The site posed a mixed chemical problem: a binder had to cover exposed leucines on a helical surface while accommodating the acidic, basic and neutral polar side chains around them. The target was a DUF4351 domain-containing protein from Candidatus Viridilinea mediisalina, and the binder was an 89-residue helical minibinder.

Target sequence: MISKWREEGVAEGIEKGHLELLLRQLVRRCGPLSEPLTRQVQALTAMQMLDLAEALLDFTGRDELEQWLAQRGAETKEG

Starting binder sequence: SEEVMRLIREVQKGAFRQMRERGVSIMEILMTHDPMLEVLDLAERLLEPNPELARRVEEIARRALESGSLEDGLRAIEEMRELLREAAS

All structures and binding effects were model predictions, and experiments might show otherwise. Each variant carried one binder edit and was compared with the parent sequence, the best design up to that point.

The p.Ile77Pro edit left predicted binding essentially unchanged and was not retained. Ile77, in the binder's fourth helix, had rested against target Trp5, whereas proline made no stable contact. Although proline usually disrupts helices, it was tolerated, suggesting that this contact mattered little.

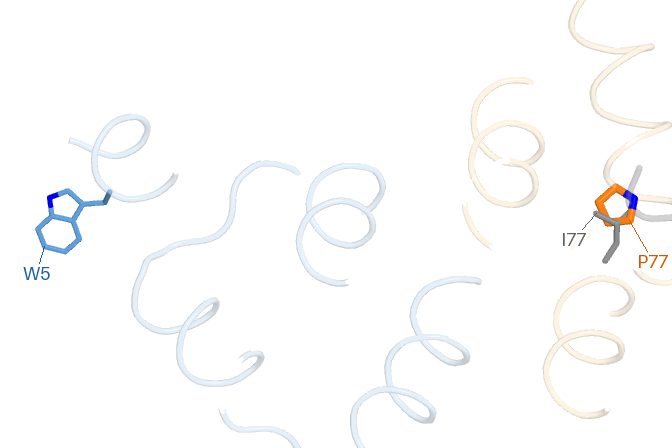
The p.Ile77Pro edit beside target Trp5, with the old side chain in gray, the new one in orange and target residues in blue. Only one of the repeated predictions is pictured each time, with dashes for its possible hydrogen bonds; the text counts only contacts that most of the models share.

With p.Asp41Asn, the binder was more likely to bind, by the model. In the second helix, a salt bridge to target Arg29 became a hydrogen bond. A neutral amide may have been cheaper to shield from water, though the contacts alone did not explain the gain. This variant became the parent sequence.

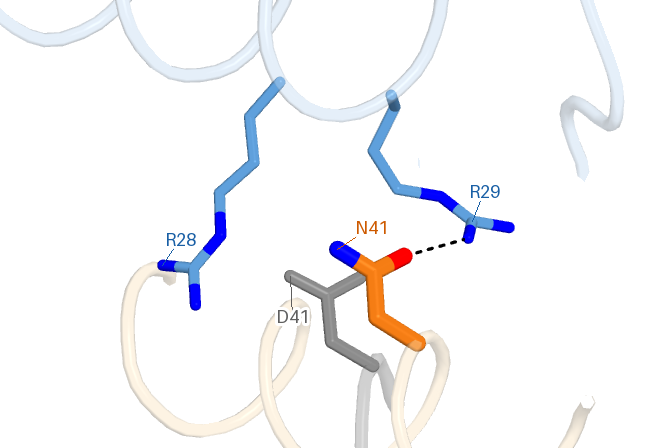
The p.Asp41Asn edit with target Arg28 and Arg29.

The p.His33Leu edit made no appreciable predicted difference and was set aside. Leucine, in the second helix, kept histidine's contacts with target Gln25, Ala53 and Leu57, but lost Leu56 and the hydrogen bonds to Gln25 and the Ala53 backbone. Nonpolar contact apparently sufficed.

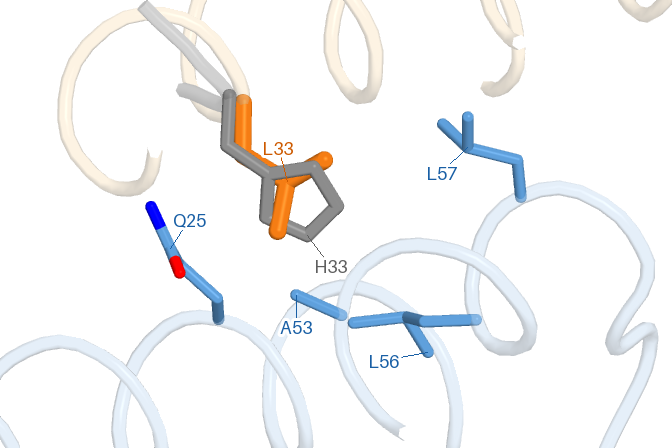
The p.His33Leu edit with target Gln25, Ala53, Leu56 and Leu57.

The p.Glu44Lys edit brought a large predicted loss. Glu44, in the second helix, had formed a salt bridge with target Arg29, while lysine found no lasting partner. Reversing the charge probably replaced attraction with repulsion, and binder Gln12 and Lys13 also lost contact with target Leu57.

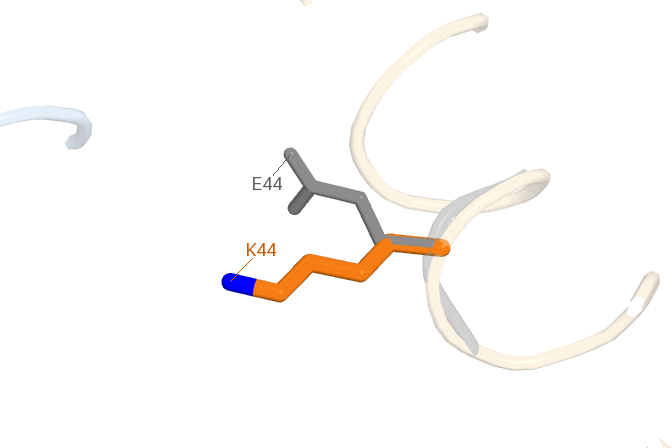
The p.Glu44Lys edit, with the old binder overlaid on the new pose and no target residue near enough to draw.

The p.Ile29Lys variant was much less likely to bind, by the model. Both side chains touched target Leu50 from the second helix, so the contacts did not explain the result. Placing a charge against this hydrophobic residue may have been costly.

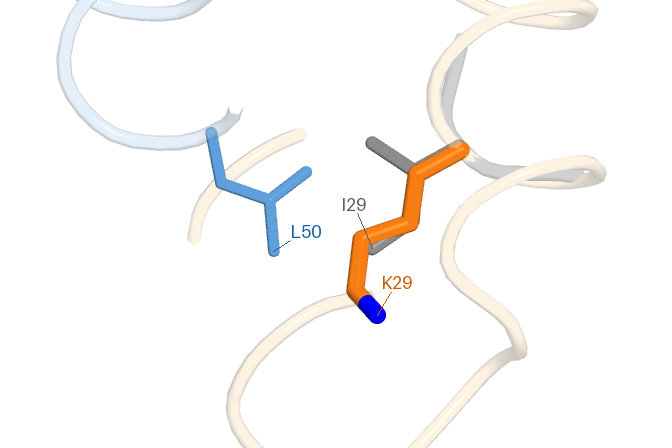
The p.Ile29Lys edit with target Leu50.

For p.Leu37Phe, the predicted loss was large. Phenylalanine kept this second-helix position's contacts with target Gln25, Arg29 and Leu56 and added Leu57. However, binder Leu30 and His33 lost their hydrogen bonds to Gln25, suggesting that the rigid ring displaced its neighbours.

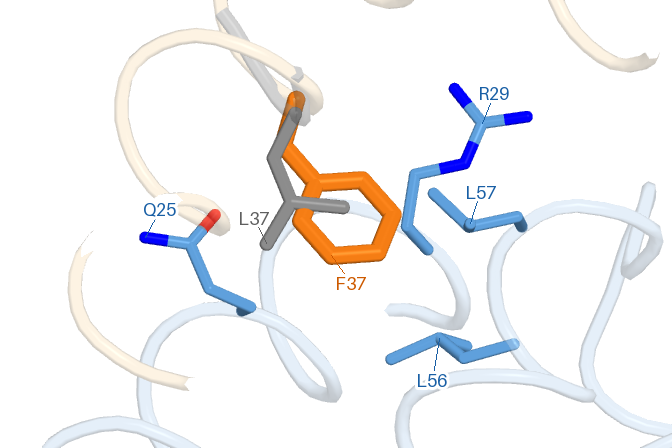
The p.Leu37Phe edit with target Gln25, Arg29, Leu56 and Leu57, the old binder overlaid on the new pose.

The p.Asp34Glu edit gave a predicted loss. The longer acid, in the second helix, kept the hydrogen bond to target Gln25, touched Leu21 and formed salt bridges with Arg24 and Arg28. Elsewhere, binder Arg9 lost its salt bridge with target Asp58 and approached the like-charged Arg29, which may have outweighed these additions.

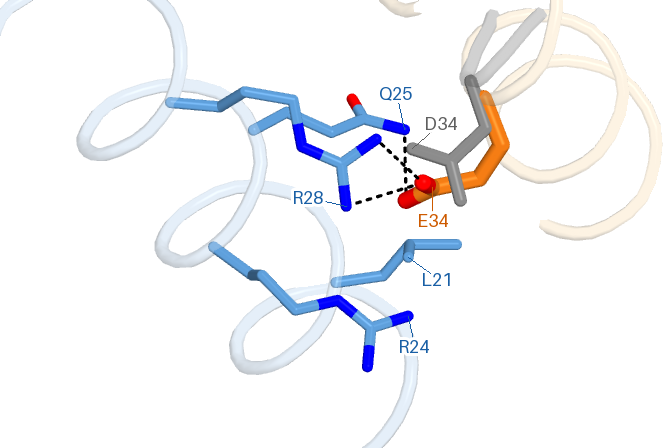
The p.Asp34Glu edit with target Leu21, Arg24, Gln25 and Arg28.

At the same position, p.Asp34Leu left the binder far less likely to bind, by the model. Leucine touched target Leu21 but could not hydrogen-bond to Gln25, and the bond from the backbone of binder Leu30 to Gln25 also disappeared. Together, these variants suggested a preference for a short, polar side chain.

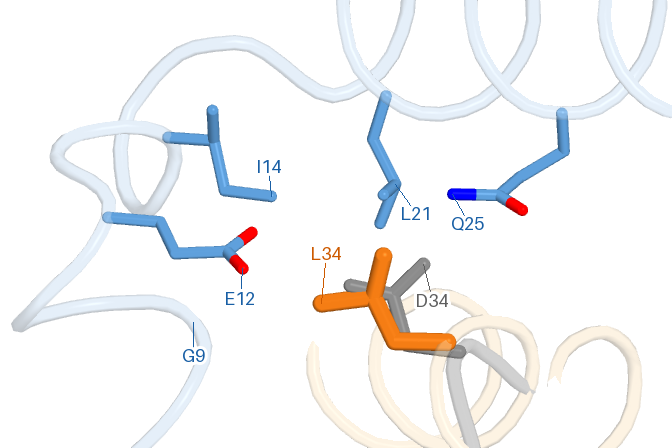
The p.Asp34Leu edit with target Gly9, Glu12, Ile14, Leu21 and Gln25, the old binder overlaid on the new pose.

The p.Met27Thr variant was less likely to bind, by the model. Methionine, early in the second helix, had lain across target Gly17 and His18, while threonine only hydrogen-bonded to His18. A long, flexible side chain probably better covered the surface that glycine left open.

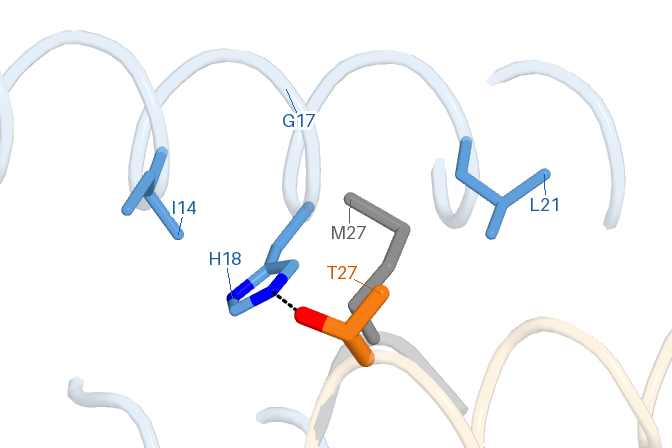
The p.Met27Thr edit with target Ile14, Gly17, His18 and Leu21.

The p.Arg20Gln edit produced a large predicted loss. From the first helix, arginine had leaned on target Leu50 and formed salt bridges with Asp51 and Glu54. Glutamine merely grazed Leu50 and Glu54, apparently lacking the reach and charge for this acidic patch.

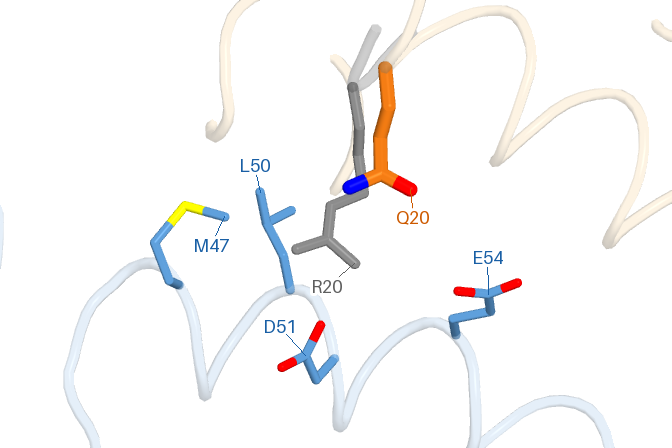
The p.Arg20Gln edit with target Met47, Leu50, Asp51 and Glu54.

With p.Phe16Tyr, the binder was much less likely to bind, by the model. This first-helix ring still met target Leu50, Ala53 and Glu54 and gained a hydrogen bond to the Leu50 backbone. The hydroxyl may have demanded too much room, since binder His33 lost contact with target Leu56 and its hydrogen bond to Gln25.

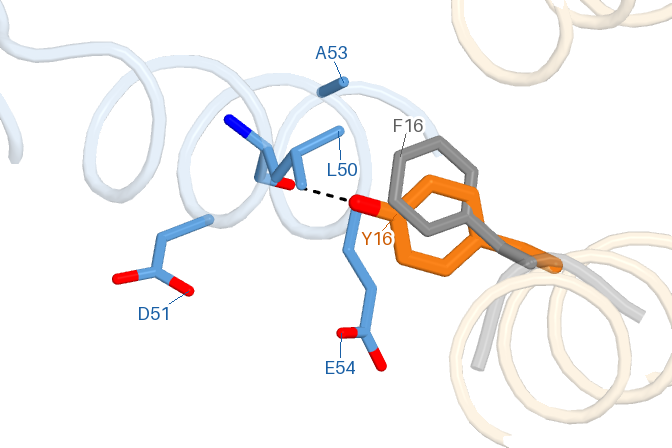
The p.Phe16Tyr edit with target Leu50, Asp51, Ala53 and Glu54.

The p.Leu40Ala edit caused a large predicted loss. Leu40, in the second helix, had covered target Leu57, whereas alanine only brushed Arg29. Shortening the side chain probably left a gap in the hydrophobic interface.

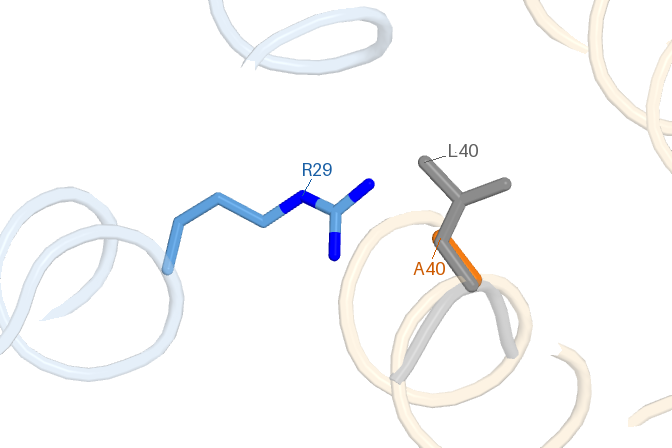
The p.Leu40Ala edit with target Arg29, the old binder overlaid on the new pose.

The p.Leu37Trp variant was far less likely to bind, by the model. Tryptophan kept leucine's contacts with target Arg29 and Leu56 but not Gln25, and binder His33 lost its hydrogen bond to Gln25. As with phenylalanine, an aromatic ring seemed too bulky here.

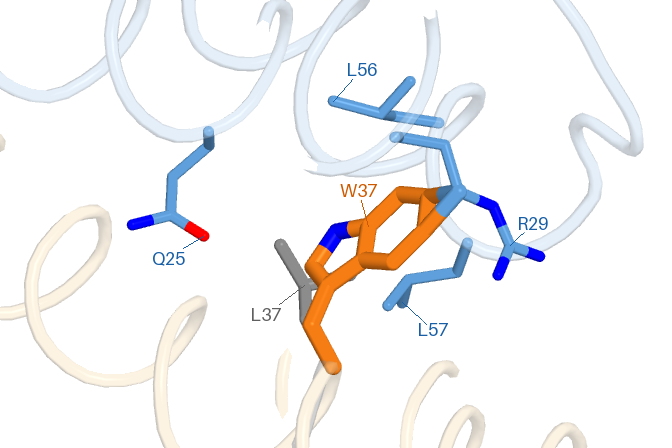
The p.Leu37Trp edit with target Gln25, Arg29, Leu56 and Leu57, the old binder overlaid on the new pose.

For p.Arg20Lys, the outcome was a large predicted loss. Lysine preserved the salt bridges with target Asp51 and Glu54 but lost Leu50, so charge alone appeared insufficient. Neither lysine nor glutamine had reproduced arginine's close fit against that leucine.

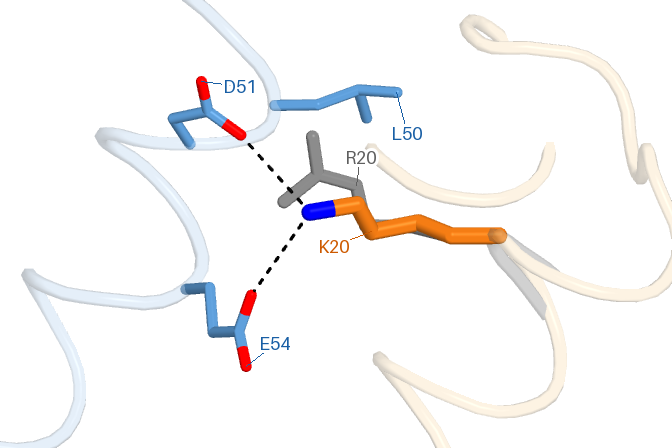
The p.Arg20Lys edit with target Leu50, Asp51 and Glu54, the old binder overlaid on the new pose.

The p.Phe16His edit gave a predicted gain and entered the parent sequence. Histidine kept the contacts with target Leu50, Ala53 and Glu54 and hydrogen-bonded to the Leu50 backbone. Tyrosine had made that bond too, so the smaller ring may have mattered, perhaps allowing the bond without crowding. The gain came although binder Arg20 lost its salt bridge with target Glu54 and binder His33 parted from target Gln25.

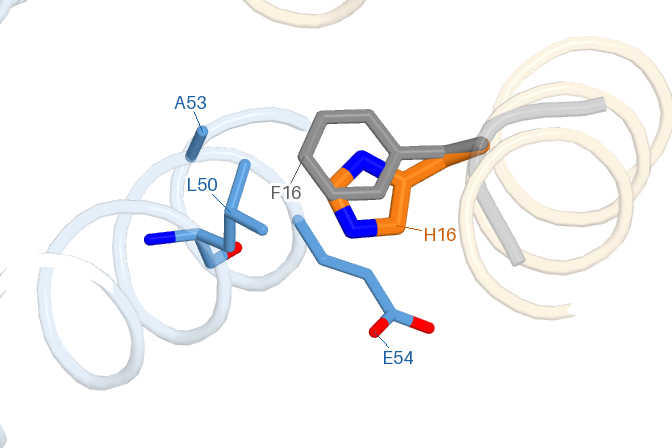
The p.Phe16His edit with target Leu50, Ala53 and Glu54.

With p.Lys13Leu, the binder was less likely to bind, by the model. Leucine, in the first helix, still touched target Glu54 and Leu57 but gave up the salt bridge with Asp58. This acidic edge apparently favored a positive charge.

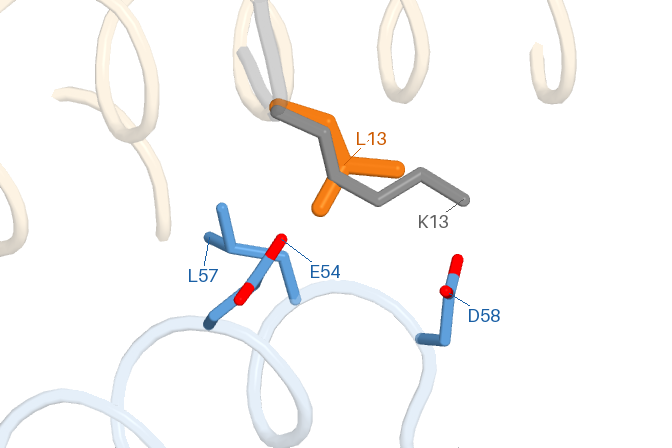
The p.Lys13Leu edit with target Glu54, Leu57 and Asp58.

Applied to the parent sequence carrying His16, p.His33Leu left predicted binding about level and was not retained. Leucine lost the hydrogen bond to the backbone of target Ala53, kept contact with Ala53 and Leu57, and reached Gln25. That bond again seemed dispensable.

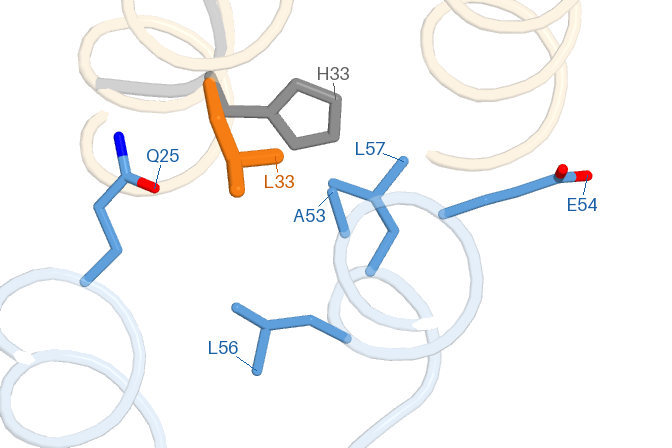
The p.His33Leu edit with target Gln25, Ala53, Glu54, Leu56 and Leu57.

The best design combined p.Asp41Asn and p.Phe16His. It had a confidently modelled interface and represented a large predicted gain over the starting binder.

Final binder sequence: SEEVMRLIREVQKGAHRQMRERGVSIMEILMTHDPMLEVLNLAERLLEPNPELARRVEEIARRALESGSLEDGLRAIEEMRELLREAAS

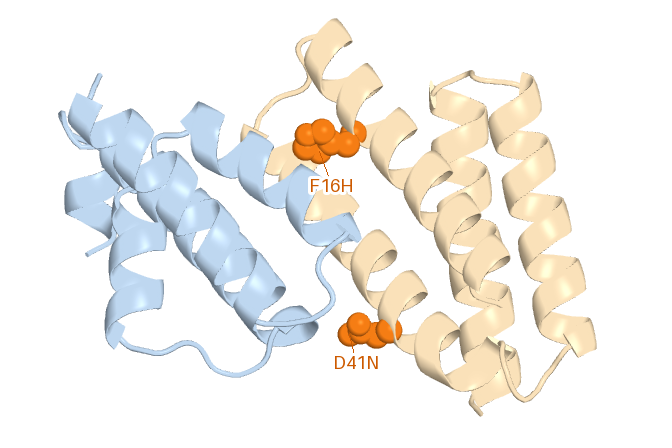
The final complex, with the target in pale blue, the binder in pale orange and side chains differing from the start as orange spheres.

Overall, the predictions favored an interface carried by the binder's first two helices. In the first, they favored Lys13 facing target Asp58, Arg20 reaching both Leu50 and Asp51, and a compact, hydrogen-bonding His16 beside Leu50. In the second, they favored nonpolar side chains of suitable size: Met27 over target Gly17 and His18, Ile29 against Leu50, Leu37 against Leu56, and Leu40 against Leu57. Target Gln25 was best served by the short Asp34, and Arg29 by neutral Asn41 together with acidic Glu44. Binder position 33 accepted histidine or leucine, and position 77 tolerated proline.

The predictions disfavored lysine at binder positions 29 and 44, aromatic bulk at 37, tyrosine at 16, glutamate or leucine at 34, leucine at 13, and the shorter side chains tried at 20, 27 and 40. Added hydrogen bonds or salt bridges did not by themselves ensure a predicted gain.